# Editing a minibinder against a Bradyrhizobium DUF3892 protein

The binder covered a surface rich in lysine and arginine, spread over strands, helices and loops of a DUF3892 domain-containing protein from Bradyrhizobium.

Target sequence: MAKRVRIRCINKTDRRSAHERIKNVGGLNSDGTRWKLSVKKTIRNLESREWEYYVEESGVTVEVIVATDGRHKYIKTTVDRIQPDNLLSLPEFP

Starting binder, 84 residues: NDYANMTEEQLDELAFYVDDIYDLALRYARESGSEDSEEVQRLRAFWDRFMDPDWWPSAEELRELRRLLRILRRRAERARAAAQ

In silico complex, binder last:
Amino acid sequence: MAKRVRIRCINKTDRRSAHERIKNVGGLNSDGTRWKLSVKKTIRNLESREWEYYVEESGVTVEVIVATDGRHKYIKTTVDRIQPDNLLSLPEFP
Amino acid sequence: NDYANMTEEQLDELAFYVDDIYDLALRYARESGSEDSEEVQRLRAFWDRFMDPDWWPSAEELRELRRLLRILRRRAERARAAAQ
């Protein structure tokens, strides 16, 4: 059974291609400590099927998935078009 | 297979490291107007491979990445000095 983890924040880049805009994702562990993962590891974790990631806004849960632009893998939510806009709207992490 | 014995924590740290070098190298290339250079072409080829979740660089490939960063940093420093 996959572990479900909420992404609460991101680090963004200055780059504009959908596959390059998100650098890291992060959130809170149950003990209140922070966690951080690179996009590479997030994709690896999603593709292993051992992990699931989601975002939550105003009580609505949206799943995070692996997407491709034909050459590069990246992450977005199930309701995003090409750009991972729902992830990009999250707060930045210090 | 250099990464077969790495822990998940070690792979996390490697991924952060590579991403930071890539981001910084591209910023230097932009500062020097070198975005179409052979060095940036090699850097992007490295990144294309790195975005495969199962591919991890060898020590030699990491040395090449660091070499590209040094080259691009020096170009940005020269461009900055020339502009002053």

The binder's first helix ran from target K41 and R44, across the strands bearing K23 and K36, to the loop holding D14 and R15. Its second helix and the following loop met the target around K40 and H72. All structures and effects here were computed rather than measured, with each effect resting on how a structure prediction model rated the interface.

## 1. D48→K

This charge reversal in the second helix was predicted to bind more weakly than the start. D48 had lain against target H72 and hydrogen-bonded to it. The candidate could not be placed reliably, but repulsion from nearby target R71 is a plausible cause.

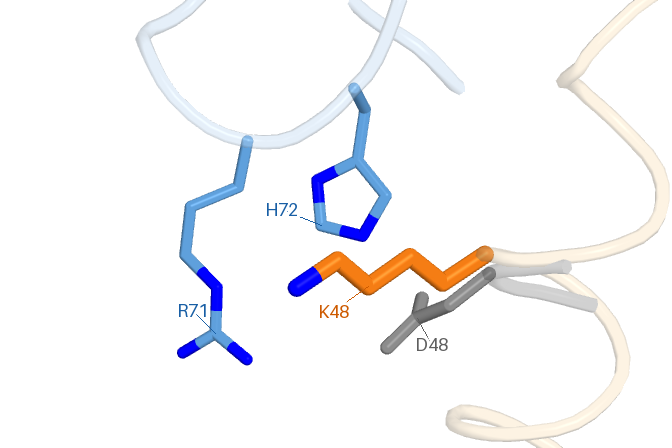
D48→K beside target R71 and H72, with the old side chain gray, the new one orange and target residues blue. Only one of the repeated predictions is pictured each time, with dashes for its possible hydrogen bonds; a bond that most other predictions lack is treated as absent in the text.

## 2. F50→L

With F50→L, also in the second helix, the binder was predicted to bind more weakly. F50 had packed against target K40 and made a backbone hydrogen bond with it. Leucine may cover lysine's hydrocarbon stem less well than a ring, although no dependable pose emerged to show this.

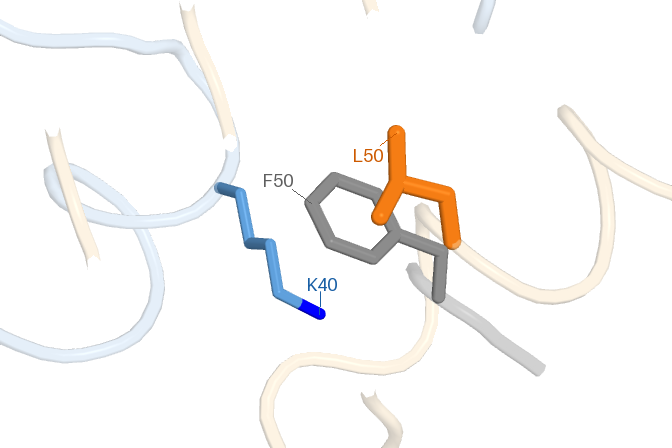
F50→L next to target K40.

## 3. E8→Q/F16→Y/D20→E

These first-helix edits gave a candidate predicted to bind far more weakly. E8 had formed salt bridges with target K41 and R44, and D20 with target K23, while F16 had rested on target N24, K36, L37 and S38. The new arrangement was uncertain, and the effects of a lost charge, an added hydroxyl and a longer acid could not be separated.

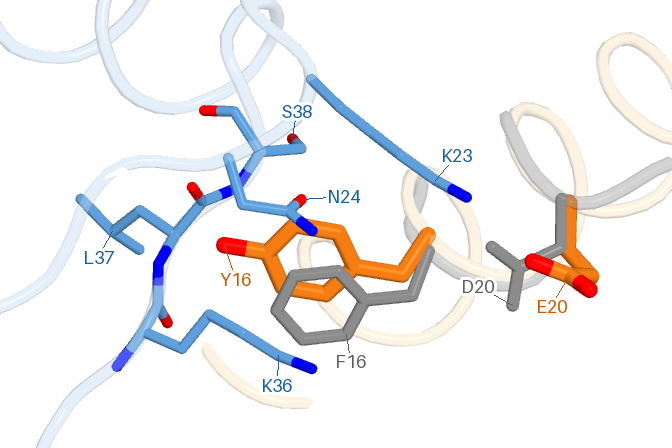
F16→Y/D20→E laid onto the earlier pose, with target K23, N24, K36, L37 and S38.

## 4. N5→G

N5→G left predicted binding about the same. Neither residue at this loop position touched the target consistently, which probably explains the indifference. The starting design remained the running best.

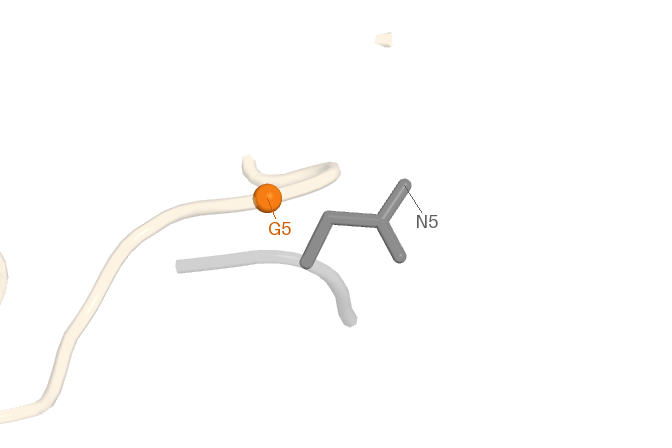
N5→G, with no target residue near enough to draw.

## 5. D2→N/D19→E/R44→F

This candidate was predicted to bind far more tightly and became the running best, carrying all three edits forward. In the first helix, E19 still lay against target K23 but lacked aspartate's salt bridge to target R15. Loop position 2 made no lasting contact before or after. Binder R44, in the second helix, had grazed target E20, and F44 had no consistent partner.

Elsewhere, binder E8 gained a backbone hydrogen bond with target K41, and binder D23 gained packing against target K23. Removing an arginine near a positive surface may have helped, but no edit was tested alone.

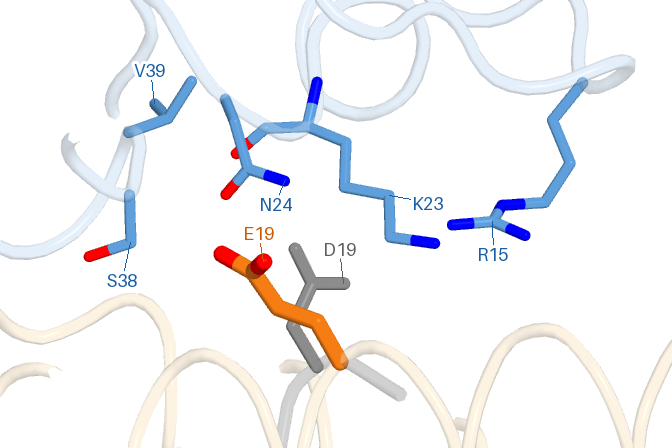
D19→E among target R15, K23, N24, S38 and V39.

## 6. F16→L

The F16→L candidate was predicted to bind more weakly than the new running best. Leucine kept target K36 and S38 but no longer reached N24 or L37, suggesting that this strand surface suits a broad ring. Binder E19 picked up contact with target S38, while binder E8 lost its backbone hydrogen bond with target K41.

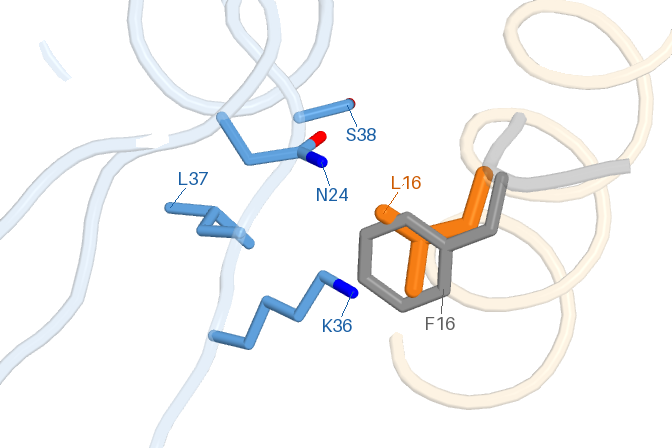
F16→L against target N24, K36, L37 and S38.

## 7. Y22→D

After Y22→D in the first helix, the binder was predicted to bind far more weakly. Tyrosine had packed against target R15, and the candidate had no trustworthy pose. An acid can attract arginine, but apparently that could not replace the ring.

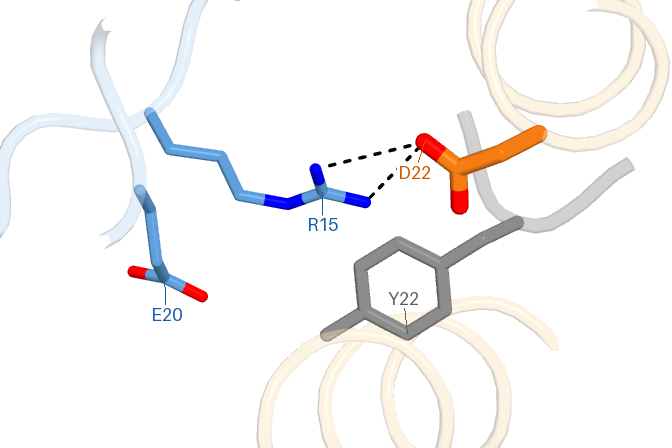
Y22→D near target R15 and E20.

## 8. D48→M

Methionine here gave a candidate predicted to bind far more weakly. In the running best, D48 made a salt bridge with target R71 besides its hydrogen bond and packing with H72. The new complex was unresolved, but the losses with both lysine and methionine point to a need for the carboxylate.

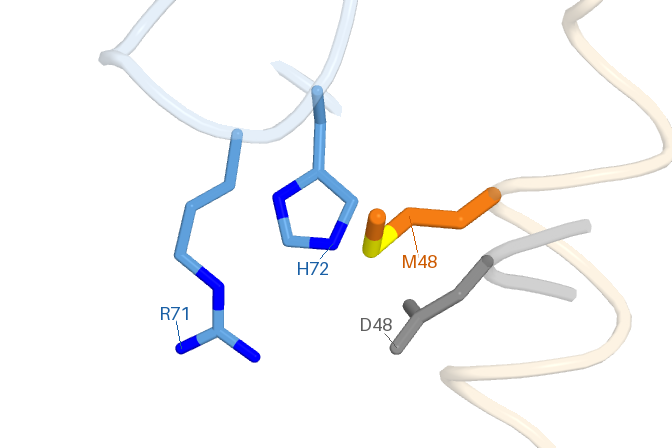
D48→M beside target R71 and H72.

## 9. L26→W

With this larger first-helix residue, the design was predicted to bind more weakly. Tryptophan touched target R15 as leucine had, but binder Y22 lost its packing there. Binder D12 also lost packing against target K41, and binder D20 its salt bridge to target K23. The bulk may have shifted the helix.

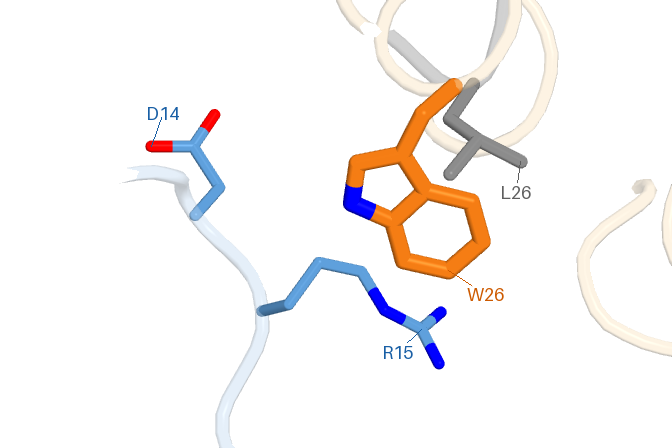
L26→W near target D14 and R15.

## 10. D12→E/F16→I/F50→L

The combination was predicted to bind far more weakly. It altered the salt bridge from D12 to target K41, the ring on the target's strands and the ring against target K40, leaving no reliable pose. F50→L had been unfavorable alone in the starting design, but its share here was unknown.

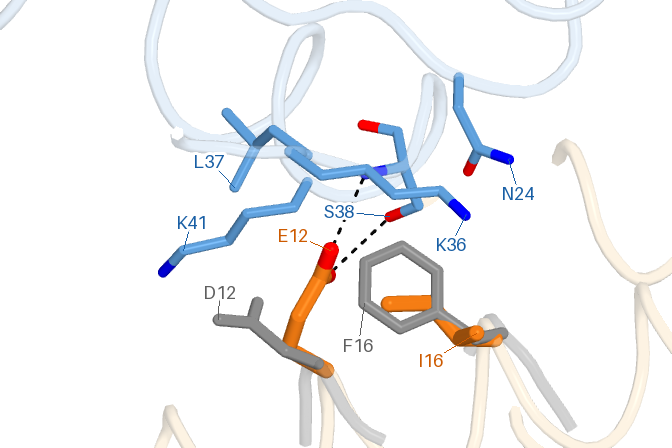
D12→E/F16→I with target N24, K36, L37, S38 and K41.

## 11. D23→E

Lengthening this first-helix acid produced a binder predicted to bind more weakly. D23 had formed salt bridges with both target R15 and K23, whereas glutamate retained only the bridge and packing with K23. The shorter side chain seemed better placed to serve both partners.

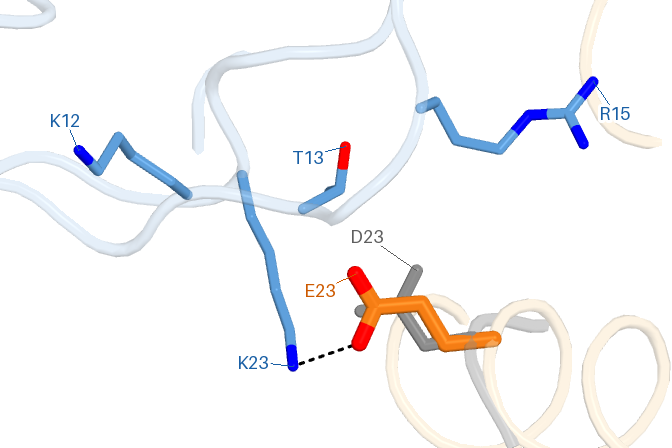
D23→E among target K12, T13, R15 and K23.

## 12. D20→N

The D20→N candidate was predicted to bind far more weakly. Asparagine is close to aspartate in size but cannot form its salt bridge with target K23. Lost charge is the likely explanation, though the new contacts could not be established.

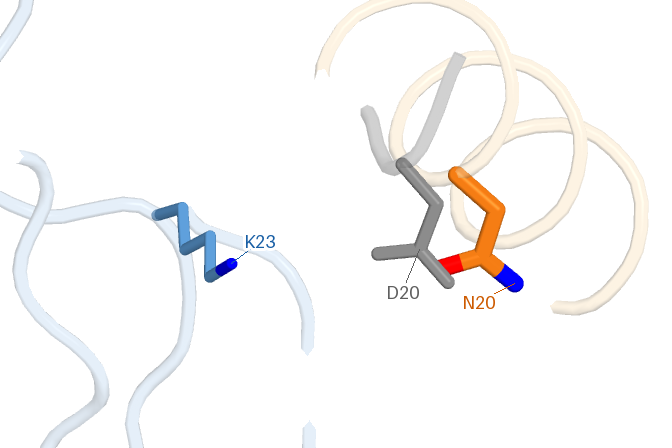
D20→N beside target K23.

## 13. D12→Q/F50→Y/W56→Y

Together these edits yielded a design predicted to bind far more weakly. Q12 lost the salt bridge to target K41 but still touched it, adding contact with target L37 and a hydrogen bond to S38. Y50 preserved the contacts with target K40, while loop residue Y56 reached only K40, where tryptophan had also covered K41. Binder E8 lost its backbone hydrogen bond with K41 too. A looser hold on that target lysine may explain the result, without singling out one edit.

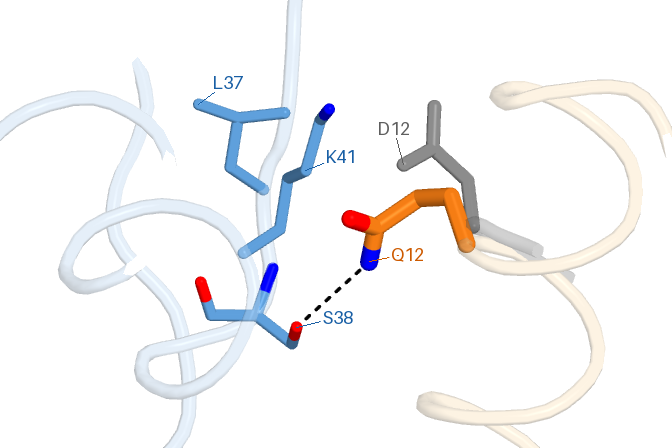
D12→Q with target L37, S38 and K41.

## 14. R30→Y

With R30→Y in the first helix, the design was predicted to bind far more weakly. Arginine had paired with target D14, an acid on this mostly basic surface. Tyrosine found no stable partner, and the salt bridge from binder D20 to target K23 also disappeared, suggesting that R30 helped position the helix.

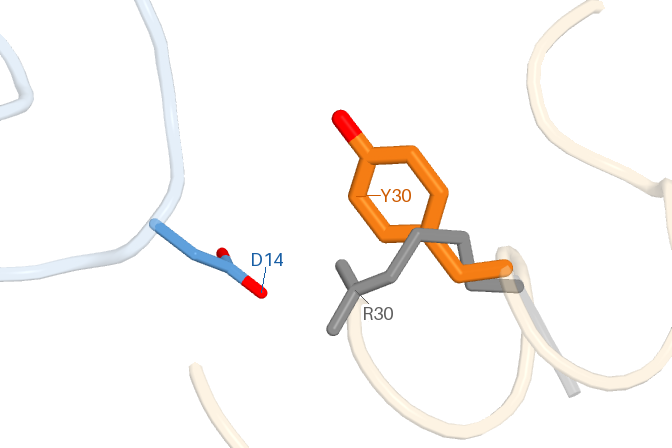
R30→Y near target D14.

## 15. E8→T/L11→Y/L26→M

This first-helix candidate was predicted to bind far more weakly. Threonine removed the charge that had engaged target K41 and R44. L11 had only brushed those residues, and L26 had lain against target R15. With several edits and an uncertain pose, the lost salt bridges were only one possible cause.

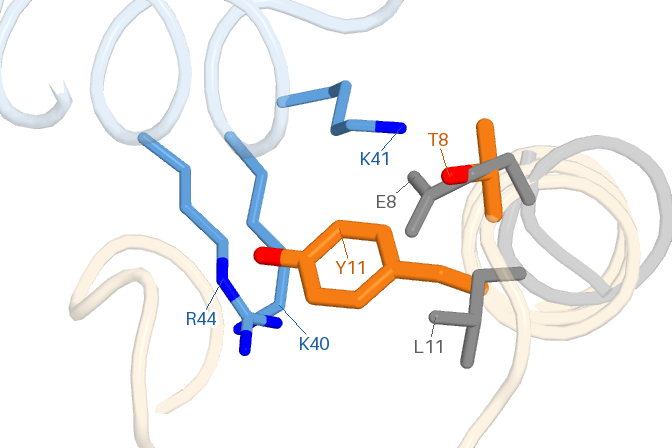
E8→T/L11→Y near target K40, K41 and R44.

## 16. P53→A

The binder with this loop edit was predicted to bind more tightly and became the running best. Proline had rested on target I43 and R44, whereas alanine merely grazed K40. Binder M51 gained packing against target K40, although binder Y22 and D23 lost packing against target R15 and K23, respectively, and binder D48 lost its hydrogen bond to target H72. A freer backbone may have settled better, but the contacts alone did not explain the gain.

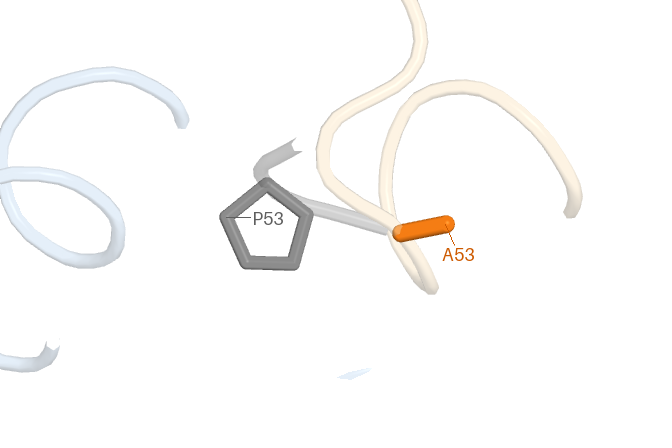
P53→A with the old binder laid onto the new pose and no target residue near enough to draw.

## 17. E19→Y

Compared with that running best, the E19→Y candidate was predicted to bind far more weakly. Glutamate had packed against target K23 and hydrogen-bonded to N24. No convincing pose emerged, but a bulky neutral ring may fit poorly where both acids had been accommodated.

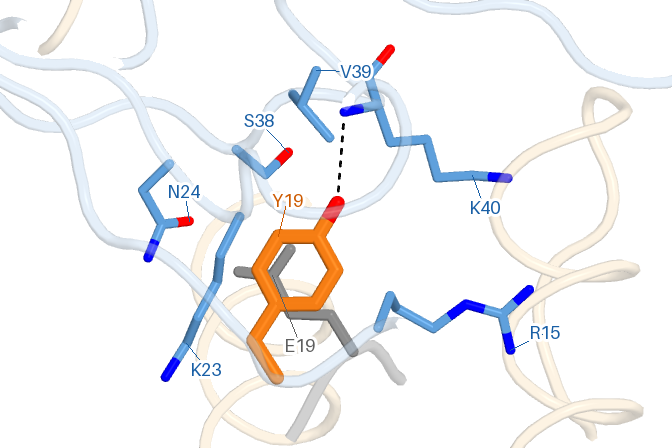
E19→Y among target R15, K23, N24, S38, V39 and K40.

## 18. D54→F

This loop candidate was predicted to bind far more weakly. D54 had made only glancing contact with target R44, and phenylalanine made none that persisted. The contacts did not account for so large a loss, which might reflect longer-range attraction or loop shape.

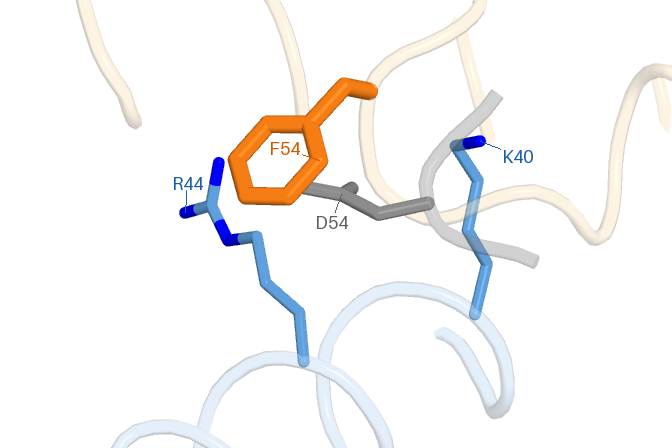
D54→F near target K40 and R44.

## 19. D12→E/F16→E/F44→Y

With these edits, the binder was predicted to bind far more weakly. They lengthened the acid paired with target K41, replaced the ring on the target's strands with a charge, and added a hydroxyl to F44, which by then lay against target R16. The candidate could not be positioned with confidence, and no single edit could be blamed.

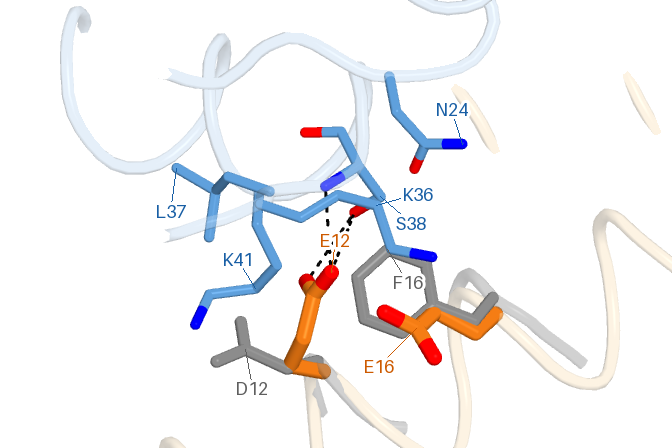
D12→E/F16→E with target N24, K36, L37, S38 and K41.

## What the predictions favored

Candidate 16 was the overall best. It carried D2→N/D19→E/R44→F/P53→A and was predicted to bind far more tightly than the start, with a confidently modelled interface.

Final sequence: NNYANMTEEQLDELAFYVEDIYDLALRYARESGSEDSEEVQRLFAFWDRFMDADWWPSAEELRELRRLLRILRRRAERARAAAQ

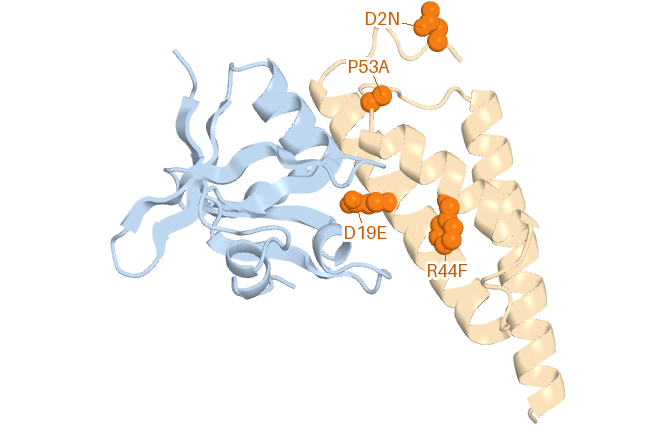
The final complex, with the target pale blue, the binder pale orange and side chains that differ from the start as orange spheres.

The predictions favored binder acids facing the target's positive charges: E8 at K41 and R44, D12 at K41, D20 at K23, D23 between R15 and K23, and D48 at R71. Single edits supported the last three, while E8 and D12 were changed only in combinations. Binder R30 supplied the opposite pairing with target D14, and binder E19 hydrogen-bonded to target N24.

Large nonpolar binder side chains provided packing: F16 on the target's strands, F44 on R16, W47 on R15, and F50, M51 and W56 around K40. The predictions also preferred alanine to proline at binder position 53, and tyrosine to aspartate at 22.

The changes to avoid, by these predictions, were removing paired charges, lengthening binder D23, shrinking binder F16 or F50 to leucine, and placing bulky aromatics at binder positions 19, 26 or 54.